# Designing a minibinder against a GatB/YqeY domain-containing protein

The target is a GatB/YqeY domain-containing protein from Candidatus Magasanikbacteria.

Target sequence: MNTKEKIEQDAVVALKNKESRLSILRMLKTALQNAIIEKRGKENNPQVELTEEEVLSIIRRQIKQLKDALVDFAKANRTELLEKAQEEIIVLEQYLPAELTVEEVAKLVDEAIKELSATAKDLGKVMGLVMKKAGGRAEGNTVKELVSKKLV

Starting binder: SKFSKGEMEAIDAVFFKLDAAIERAFDKALKNFDRELKKLQNKIKKRKAKAKKVKKLKKKVKKLTKKAQKANRKLGIKQQALYAVYAALQ

Folding the sequences together gives this model.
């Protein structure tokens, strides 16, 4: 069962049980449907679906937006909003896979460099392949640092 | 303060009826977009190589896409407003 399907299933459960997490799941559904509409329009294909990586990227963006808002709520002493955003982050993080360790990312970087026979000029190509191999389990800045280091 | 149990039951019934209506609107919006996109896709496939006509149709796809995204975001805002009111009544 992919992440989009799990979110949908959890929203059904949250609705039946009148759970507070339903609000953030509905917000996530809106973001996912907006992304599906964009992808289908860009590719001119009404049957294309979001990939697992695209779903995870949307979730990470939502979490980032909530984390950025925490700073503002804390500065303004908006305790109820702060606590709500913290709860929402916890719910969303449960859909993210465990991040790859630095060692696991380094392995993917080595594989990508070997596969592409990469030199220092190929940073972007190596980045792209590593991010694809990582399946959304690695942060881009971490990958970039390791790729830059290994392409010396 | 909180409402009575009977009042909360009535509030719950209205809330979930409205939520269900909004969810149906999300489904309808996507189905309408997909149907119109399919029509434009078919027209593009059937056009023989006149770049101006294909470019015009691709512009229509972009306009359709933006309109659908705007409608989708408005539904999301409405649903979040519904949830905010419901939370305040708890």
């Amino acid at each position: 069962m992919n992440t989009k399907e799990k979110i949908e299933q959890d929203a059904v459960v949250a609705l039946k049980n009148k759970e507070s997490r339903l609000s953030i799941l509905r917000m996530l559904k809106t973001a996912l449907q907006n992304a599906i509409i964009e992808k289908r329009g860009k590719e001119n294909n009404p049957q294309v679906e979001l990939t697992e990586e695209e779903v995870l990227s949307i979730i990470r963006r939502q979490i980032k937006q909530l984390k950025d808002a925490l700073v503002d709520f804390a500065k303004a002493n908006r305790t109820e909003l702060l606590e709500k955003a913290q709860e929402e982050i916890i719910v969303l993080e449960q859909y993210l896979p465990a991040e790859l360790t630095v060692e696991e990312v380094a392995k993917l970087v080595d594989e990508a460099i070997k596969e592409l026979s990469a030199t220092a000029k190929d940073l972007g190509k190596v980045m792209g392949l590593v991010m694809k191999k990582a399946g959304g389990r690695a942060e881009g800045n971490t990958v970039k640092e390791l790729v830059s280091k290994k392409l010396v | 303060s909180k409402f009575s149990k009977g009042e909360m039951e009535a509030i719950d019934a209205v809330f979930f009826k409205l939520d269900a209506a909004i969810e149906r609107a999300f489904d309808k919006a996507l189905k309408n977009f997909d149907r119109e996109l399919k029509k434009l896709q078919n027209k593009i496939k059937k056009r023989k190589a006149k770049a101006k006509k294909v470019k015009k149709l691709k512009k229509k796809v972009k306009k359709l896409t933006k309109k659908a995204q705007k409608a989708n975001r408005k539904l999301g805002i409405k649903q979040q407003a519904l949830y905010a009111v419901y939370a305040a009544l708890q």

Every structure and effect described here is computed, coming from comparisons of predicted interfaces and not from measurement.

## Contacts along both binder helices

Would F33->Y + K78->A + Q80->R tighten or loosen the binder's grip? In the starting design, our first template, F33 packs on target I37, K78 has no steady contact, and Q80 hydrogen-bonds to target S23 and rests on M27.

Loosen it greatly, the prediction says. Y33 adds hydrogen bonds to the target backbone at I37 and G41, but binder T65 leaves G41. R80 gives up S23 and lands near target K84, a like charge. Either disturbance could be responsible.

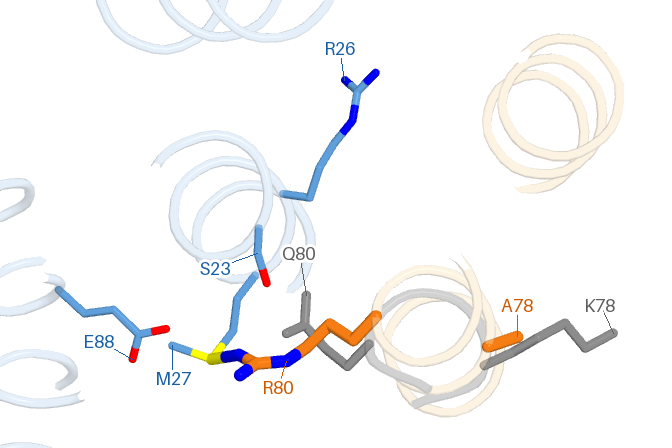
Q80->R and K78->A near target S23, R26, M27 and E88, with old side chains gray, new ones orange and target residues blue. Here and below, any dashes link polar atoms that lie close in one sampled model; a bond that most other predictions lack is treated as absent in the text.

If we introduce D34->M + Y83->M, does predicted binding go down? D34 forms a salt bridge with target R40 and touches P46, while Y83 lies against target L22, S23 and R26, hydrogen-bonding to the arginine.

Yes, it drops sharply. The variant cannot be placed reliably on the target, so its contacts are unknown. Removing polar partners for arginines at both ends of the site may be the cause.

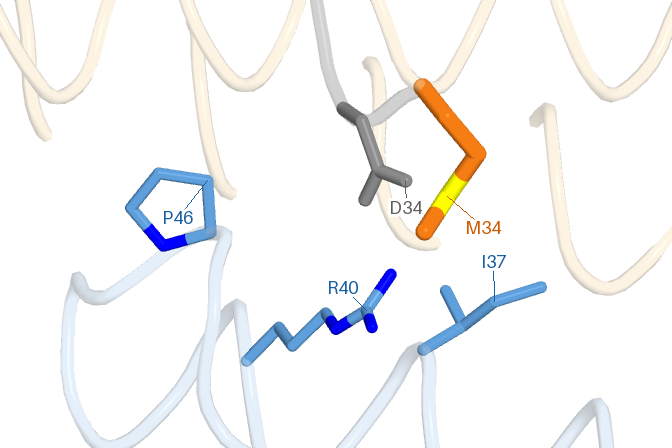
D34->M beside target I37, R40 and P46.

How does D19->E + F26->Y compare with the template? D19 pairs with target R26, and F26 sits on target T30, with a backbone hydrogen bond to Q33.

It probably matches the template. E19 keeps the salt bridge and reaches target L15, while Y26 adds a hydrogen bond to T30. Both mutations preserve the original chemistry, which may explain the tie.

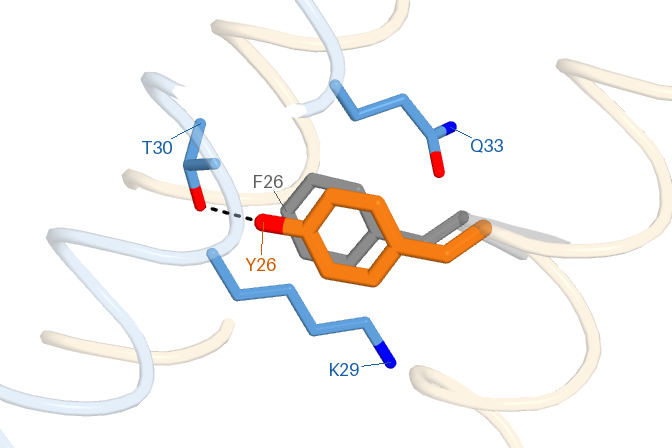
F26->Y beside target K29, T30 and Q33.

Which way does binding move with A29->L + Q69->M? A29 has no lasting contact, whereas Q69 lies across target N34, I37 and E38 and hydrogen-bonds to the backbone of N34.

Upward: predicted binding improves, and this variant becomes the template. L29 only grazes target Q33. M69 covers the same residues as the glutamine without the hydrogen bond, so a flexible nonpolar chain may suit the surface around I37, though the mutations are not tested apart.

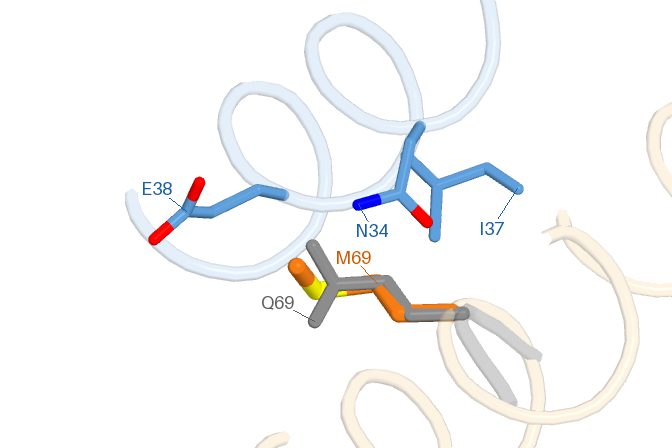
Q69->M against target N34, I37 and E38.

## The two ends of the site

Would F16->N + Y83->W strengthen or weaken the hold? F16 rests on target L15 and K18, and Y83 on target L22, S23 and R26.

Neither, by the prediction. N16 hydrogen-bonds to K18, and W83 shifts onto K18 and L22. Binder Y86 also reaches K18, as binder D12 loses its salt bridge there. These exchanges may simply balance.

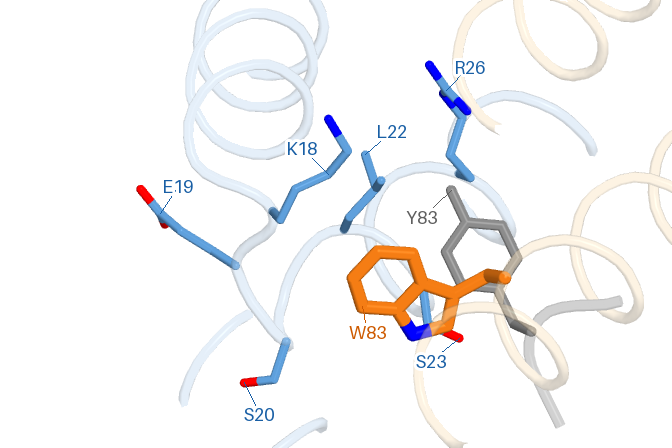
Y83->W near target K18, L22, S23 and R26.

Does D19->V + F26->M + R73->L + Y83->R lower binding? D19 and Y83 both meet target R26, F26 covers target T30, and R73 brushes target N34.

Yes, the predicted fall is large. M26 keeps the old contacts and L73 settles on N34, but V19 trades the salt bridge for packing on target L15. R83 retains only S23 and approaches target K84. Losing an acid and adding a base plausibly suits this positive patch poorly.

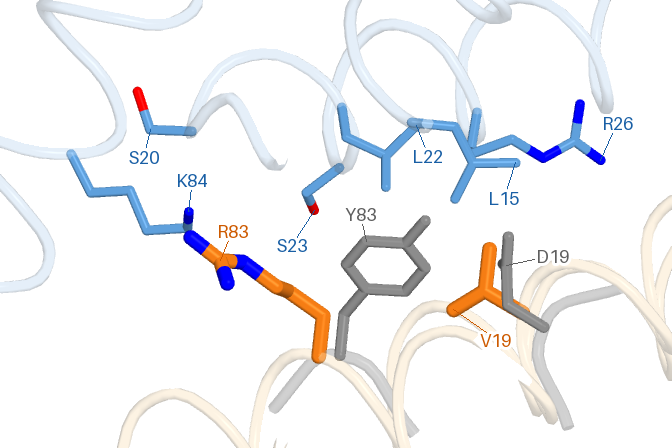
Y83->R and D19->V near target L15, L22, S23, R26 and K84.

How does L37->F + K38->R + Q41->T + Y83->W measure up? L37 touches target R40, N44 and P46, K38 touches P46, and Q41 hydrogen-bonds to the N44 backbone. Far away, Y83 covers target L22, S23 and R26.

It probably underperforms the template. F37 spreads farther over the target loop and R38 stays on P46, but T41 loses the hydrogen bond and W83 holds only L22. Binder D34 and V61 also lose packing, hinting that the ring crowds its neighbors.

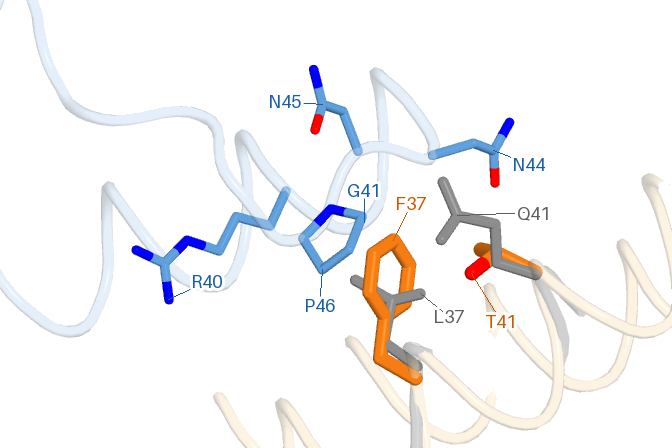
L37->F and Q41->T beside target R40, G41, N44, N45 and P46.

In which direction does F26->K + D34->N + K38->G take binding? F26 packs on target T30, D34 pairs with target R40, and K38 leans on target P46.

Binding is predicted to rise, and all three mutations join the template. K26 hydrogen-bonds to T30, N34 replaces the salt bridge to R40 with a hydrogen bond, and G38 hardly reaches P46. Position 34 apparently needs no charge, but the contacts leave the gain unexplained.

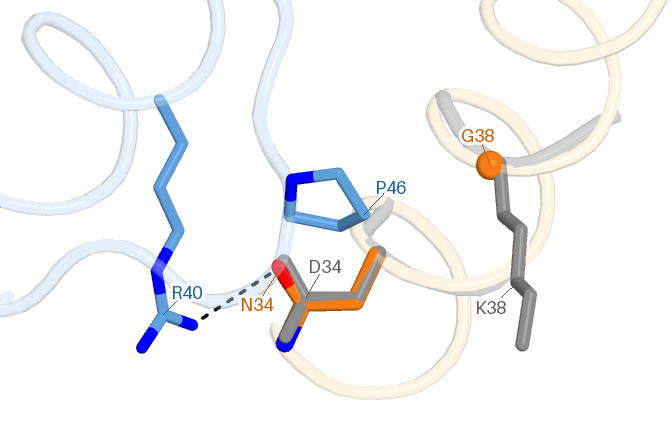
D34->N and K38->G beside target R40 and P46.

## The central helix and the margins

Would D19->E + L30->T + N72->T + Q80->W tighten or loosen the grip? D19 pairs with target R26, and L30 packs on target Q33. N72 hydrogen-bonds to target Q33 and the T30 backbone, and Q80 to target S23.

Loosen it, in the model. E19 keeps its bridge, but binder T30 scarcely reaches the target, T72 merely rests on target N34, and W80 only on target M27. Since E19 was tolerated earlier, the lost amide hydrogen bonds and leucine packing are likelier causes.

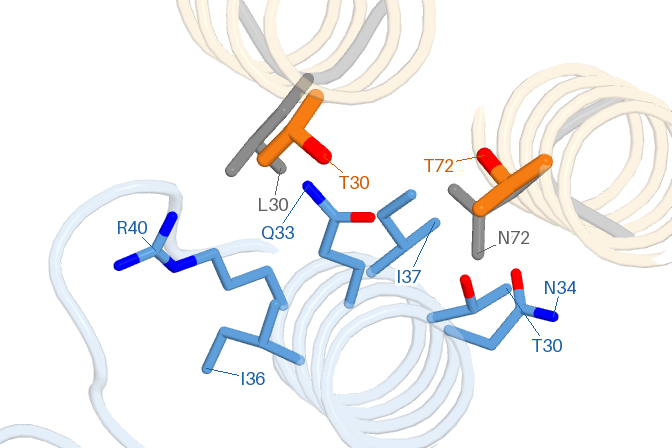
N72->T and L30->T near target T30, Q33, N34 and I37.

If we make A10->K + F16->V + Q41->R + K74->A, does binding suffer? A10 and K74 make no steady contact, F16 touches target L15 and K18, and Q41 bonds to the backbone of target N44.

No, it is predicted to hold steady. K10, V16 and A74 all stay clear of the target, suggesting that the ring at 16 is dispensable. R41 preserves the backbone hydrogen bond, as a long donor can.

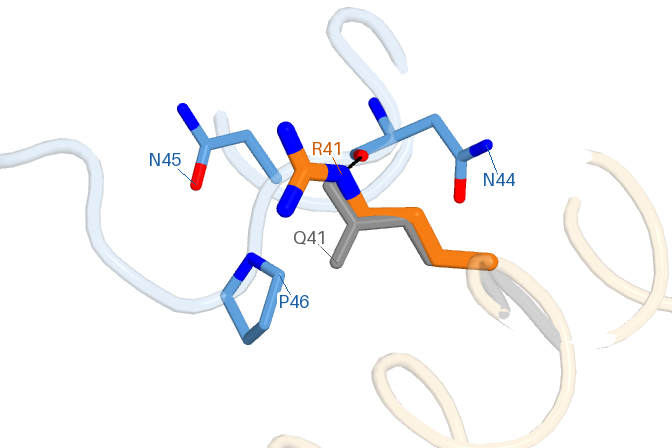
Q41->R beside target N44, N45 and P46.

How does A10->K + K74->G fare against the template? Neither original residue engages the target.

The two designs probably perform alike. The replacements also make no lasting contact, which likely explains the indifference.

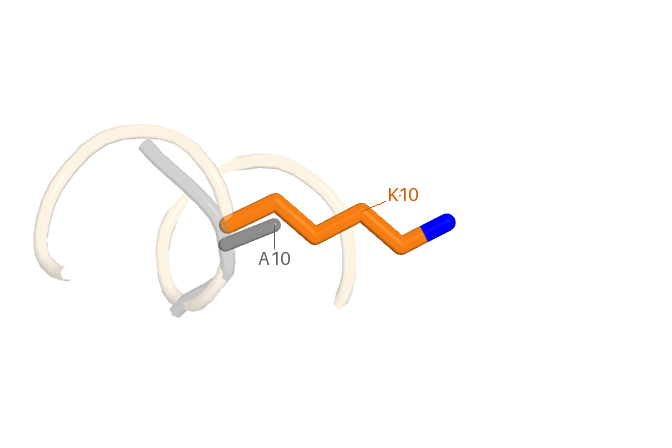
A10->K, with no target residue close enough to draw.

## Around the target's arginines and I37

What happens to binding with E23->Q + N34->I + Q79->D? E23 forms salt bridges with target R26 and K29, binder N34 hydrogen-bonds to target R40, and Q79 packs on R26.

It deteriorates severely in the prediction. Q23 keeps a hydrogen bond to K29 but loses the ionic pairing, while I34 and D79 make only glancing contact. Weaker engagement of both arginines is a plausible cause.

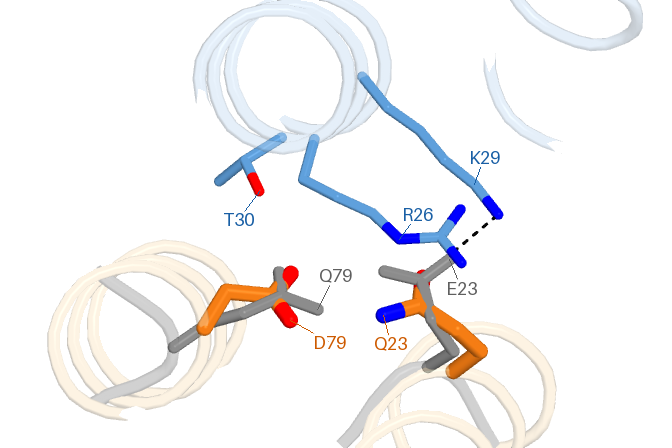
E23->Q and Q79->D near target R26, K29 and T30.

Would L30->I + F33->Y + Q41->E + Q79->D firm up or relax the hold? L30, F33 and Q79 pack on target Q33, I37 and R26 respectively, and Q41 bonds to the target backbone at N44.

Relax it, and by a wide predicted margin. I30 keeps its contact, Y33 again bonds to the target backbone, and D79 gains a salt bridge to R26. E41, normally unable to donate a hydrogen bond, loses the one to N44. Y33 and D79 both appeared in earlier large losses, so the blame cannot be assigned.

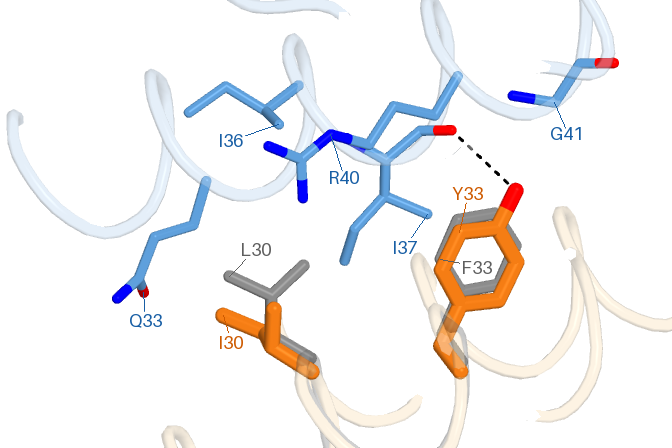
F33->Y and L30->I near target Q33, I36, I37, R40 and G41.

Does binding fall with L37->H + M69->V? L37 sits against target R40 and P46, and M69 spans target N34, I37 and E38.

Yes, it is expected to fall steeply. H37 bonds to the R40 backbone and touches more of the loop, and V69 keeps the same partners, but binder L30 and N34 lose packing. As with F37, a ring here may unsettle the fit, although the shorter valine could also matter.

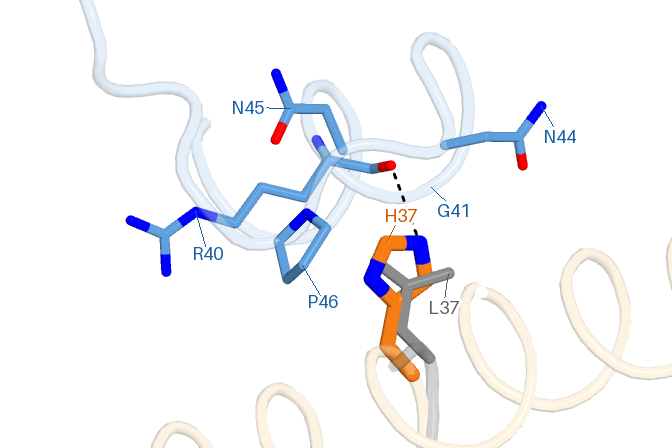
L37->H beside target R40, G41, N44, N45 and P46.

How does F16->V + L29->S + R73->L stand against the template? F16 lies on target L15 and K18, while L29 and R73 only skim target Q33 and N34 respectively.

Probably level with it. V16 just reaches L15, S29 loses contact, and L73 packs on N34. Giving up L29 at no apparent cost hints that M69 drove their earlier joint gain.

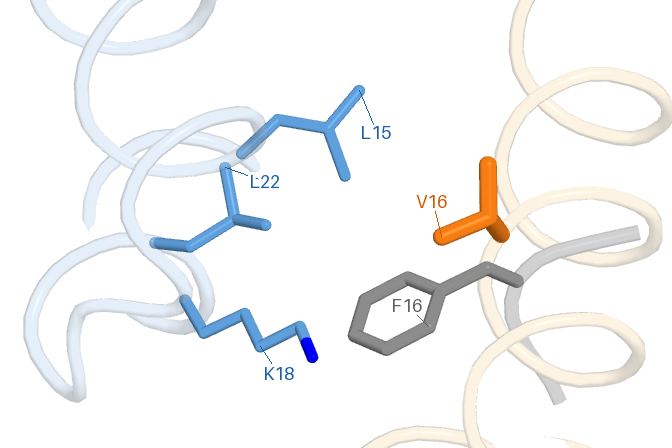
F16->V near target L15, K18 and L22.

Which way does E23->Q + F33->L + I44->W shift binding? E23 bridges target R26 and K29, F33 packs on target I37, and I44 grazes target N44.

Far downward, according to the model. L33 still meets I37, and W44 packs on N44 as binder Q41 loses packing there. Q23 again forfeits the salt bridges, making it a suspect, though the smaller side chain at 33 may contribute.

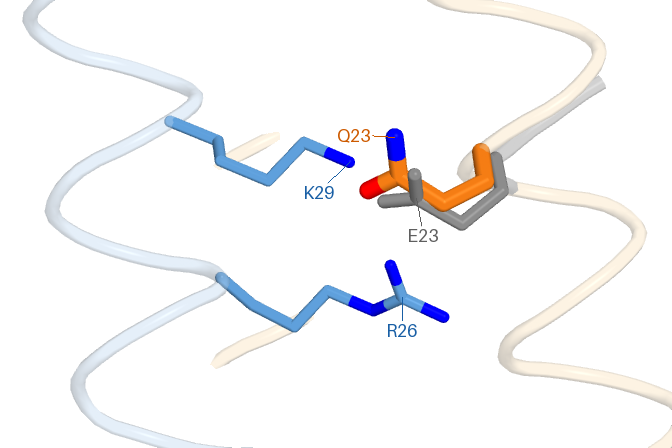
E23->Q beside target R26 and K29.

Would D27->N + G38->Q + V61->A tighten or loosen the grip? D27 and G38 lightly touch target K29 and P46 respectively, and V61 packs on target G41.

The prediction is a looser grip. Q38 gains packing on P46, but N27 and A61 lose touch with the target. Alanine may be too short to cover the surface at a glycine, and removing an acid near K29 could add to the cost.

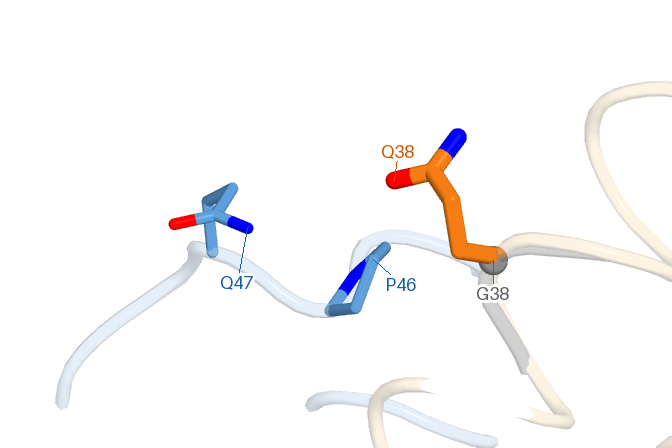
G38->Q beside target P46 and Q47.

If we introduce F15->V + K59->A + K74->G + Q79->L, does binding go down? Of these residues, only Q79 steadily touches the target, at R26.

No, predicted binding goes up, and the mutations are kept. L79 packs on R26, perhaps suiting the arginine's hydrocarbon stem, while the other three remain out of contact. Binder F16 gains target L22, although Q80 loses its hydrogen bonds to target S23 and Y83 leaves R26. L79 is the natural candidate, but indirect effects remain possible.

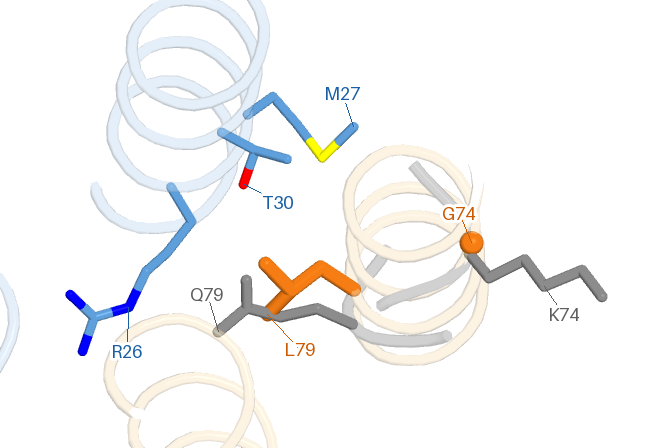
Q79->L and K74->G near target R26, M27 and T30.

## What the target wants

That variant is the best overall, predicted to bind far better than the start through a confidently modelled interface. It carries F15->V + F26->K + A29->L + D34->N + K38->G + K59->A + Q69->M + K74->G + Q79->L.

Final binder: SKFSKGEMEAIDAVVFKLDAAIERAKDKLLKNFNRELGKLQNKIKKRKAKAKKVKKLKAKVKKLTKKAMKANRGLGIKLQALYAVYAALQ

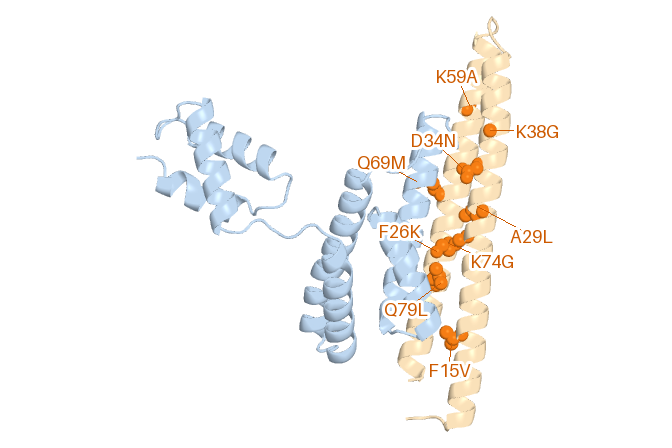
The final complex, with the target pale blue, the binder pale orange and side chains that differ from the start as orange spheres.

Mutations always came in groups, so these preferences are inferences. Around target R26 and K29, the predictions favor an acid at binder position 19, glutamate at 23, leucine at 79 and an aromatic ring at 83. Along the central helix, they favor binder F33 and M69 against target I37, L30 and N72 against target Q33, and a hydrogen-bonding K26 at target T30.

Toward the loop, they favor a small polar residue at binder position 34 for target R40, leucine at 37, a long hydrogen-bond donor at 41 and valine at 61 against target G41. Binder positions 10, 16, 29, 73 and 74 look forgiving.

The modelled losses argue against removing the acids at 19 and 23, arginine at 80 or 83 near target K84, aspartate at 79, replacing F33, nonpolar residues at 34 and rings at 37. Extra hydrogen bonds or salt bridges alone do not ensure a better prediction.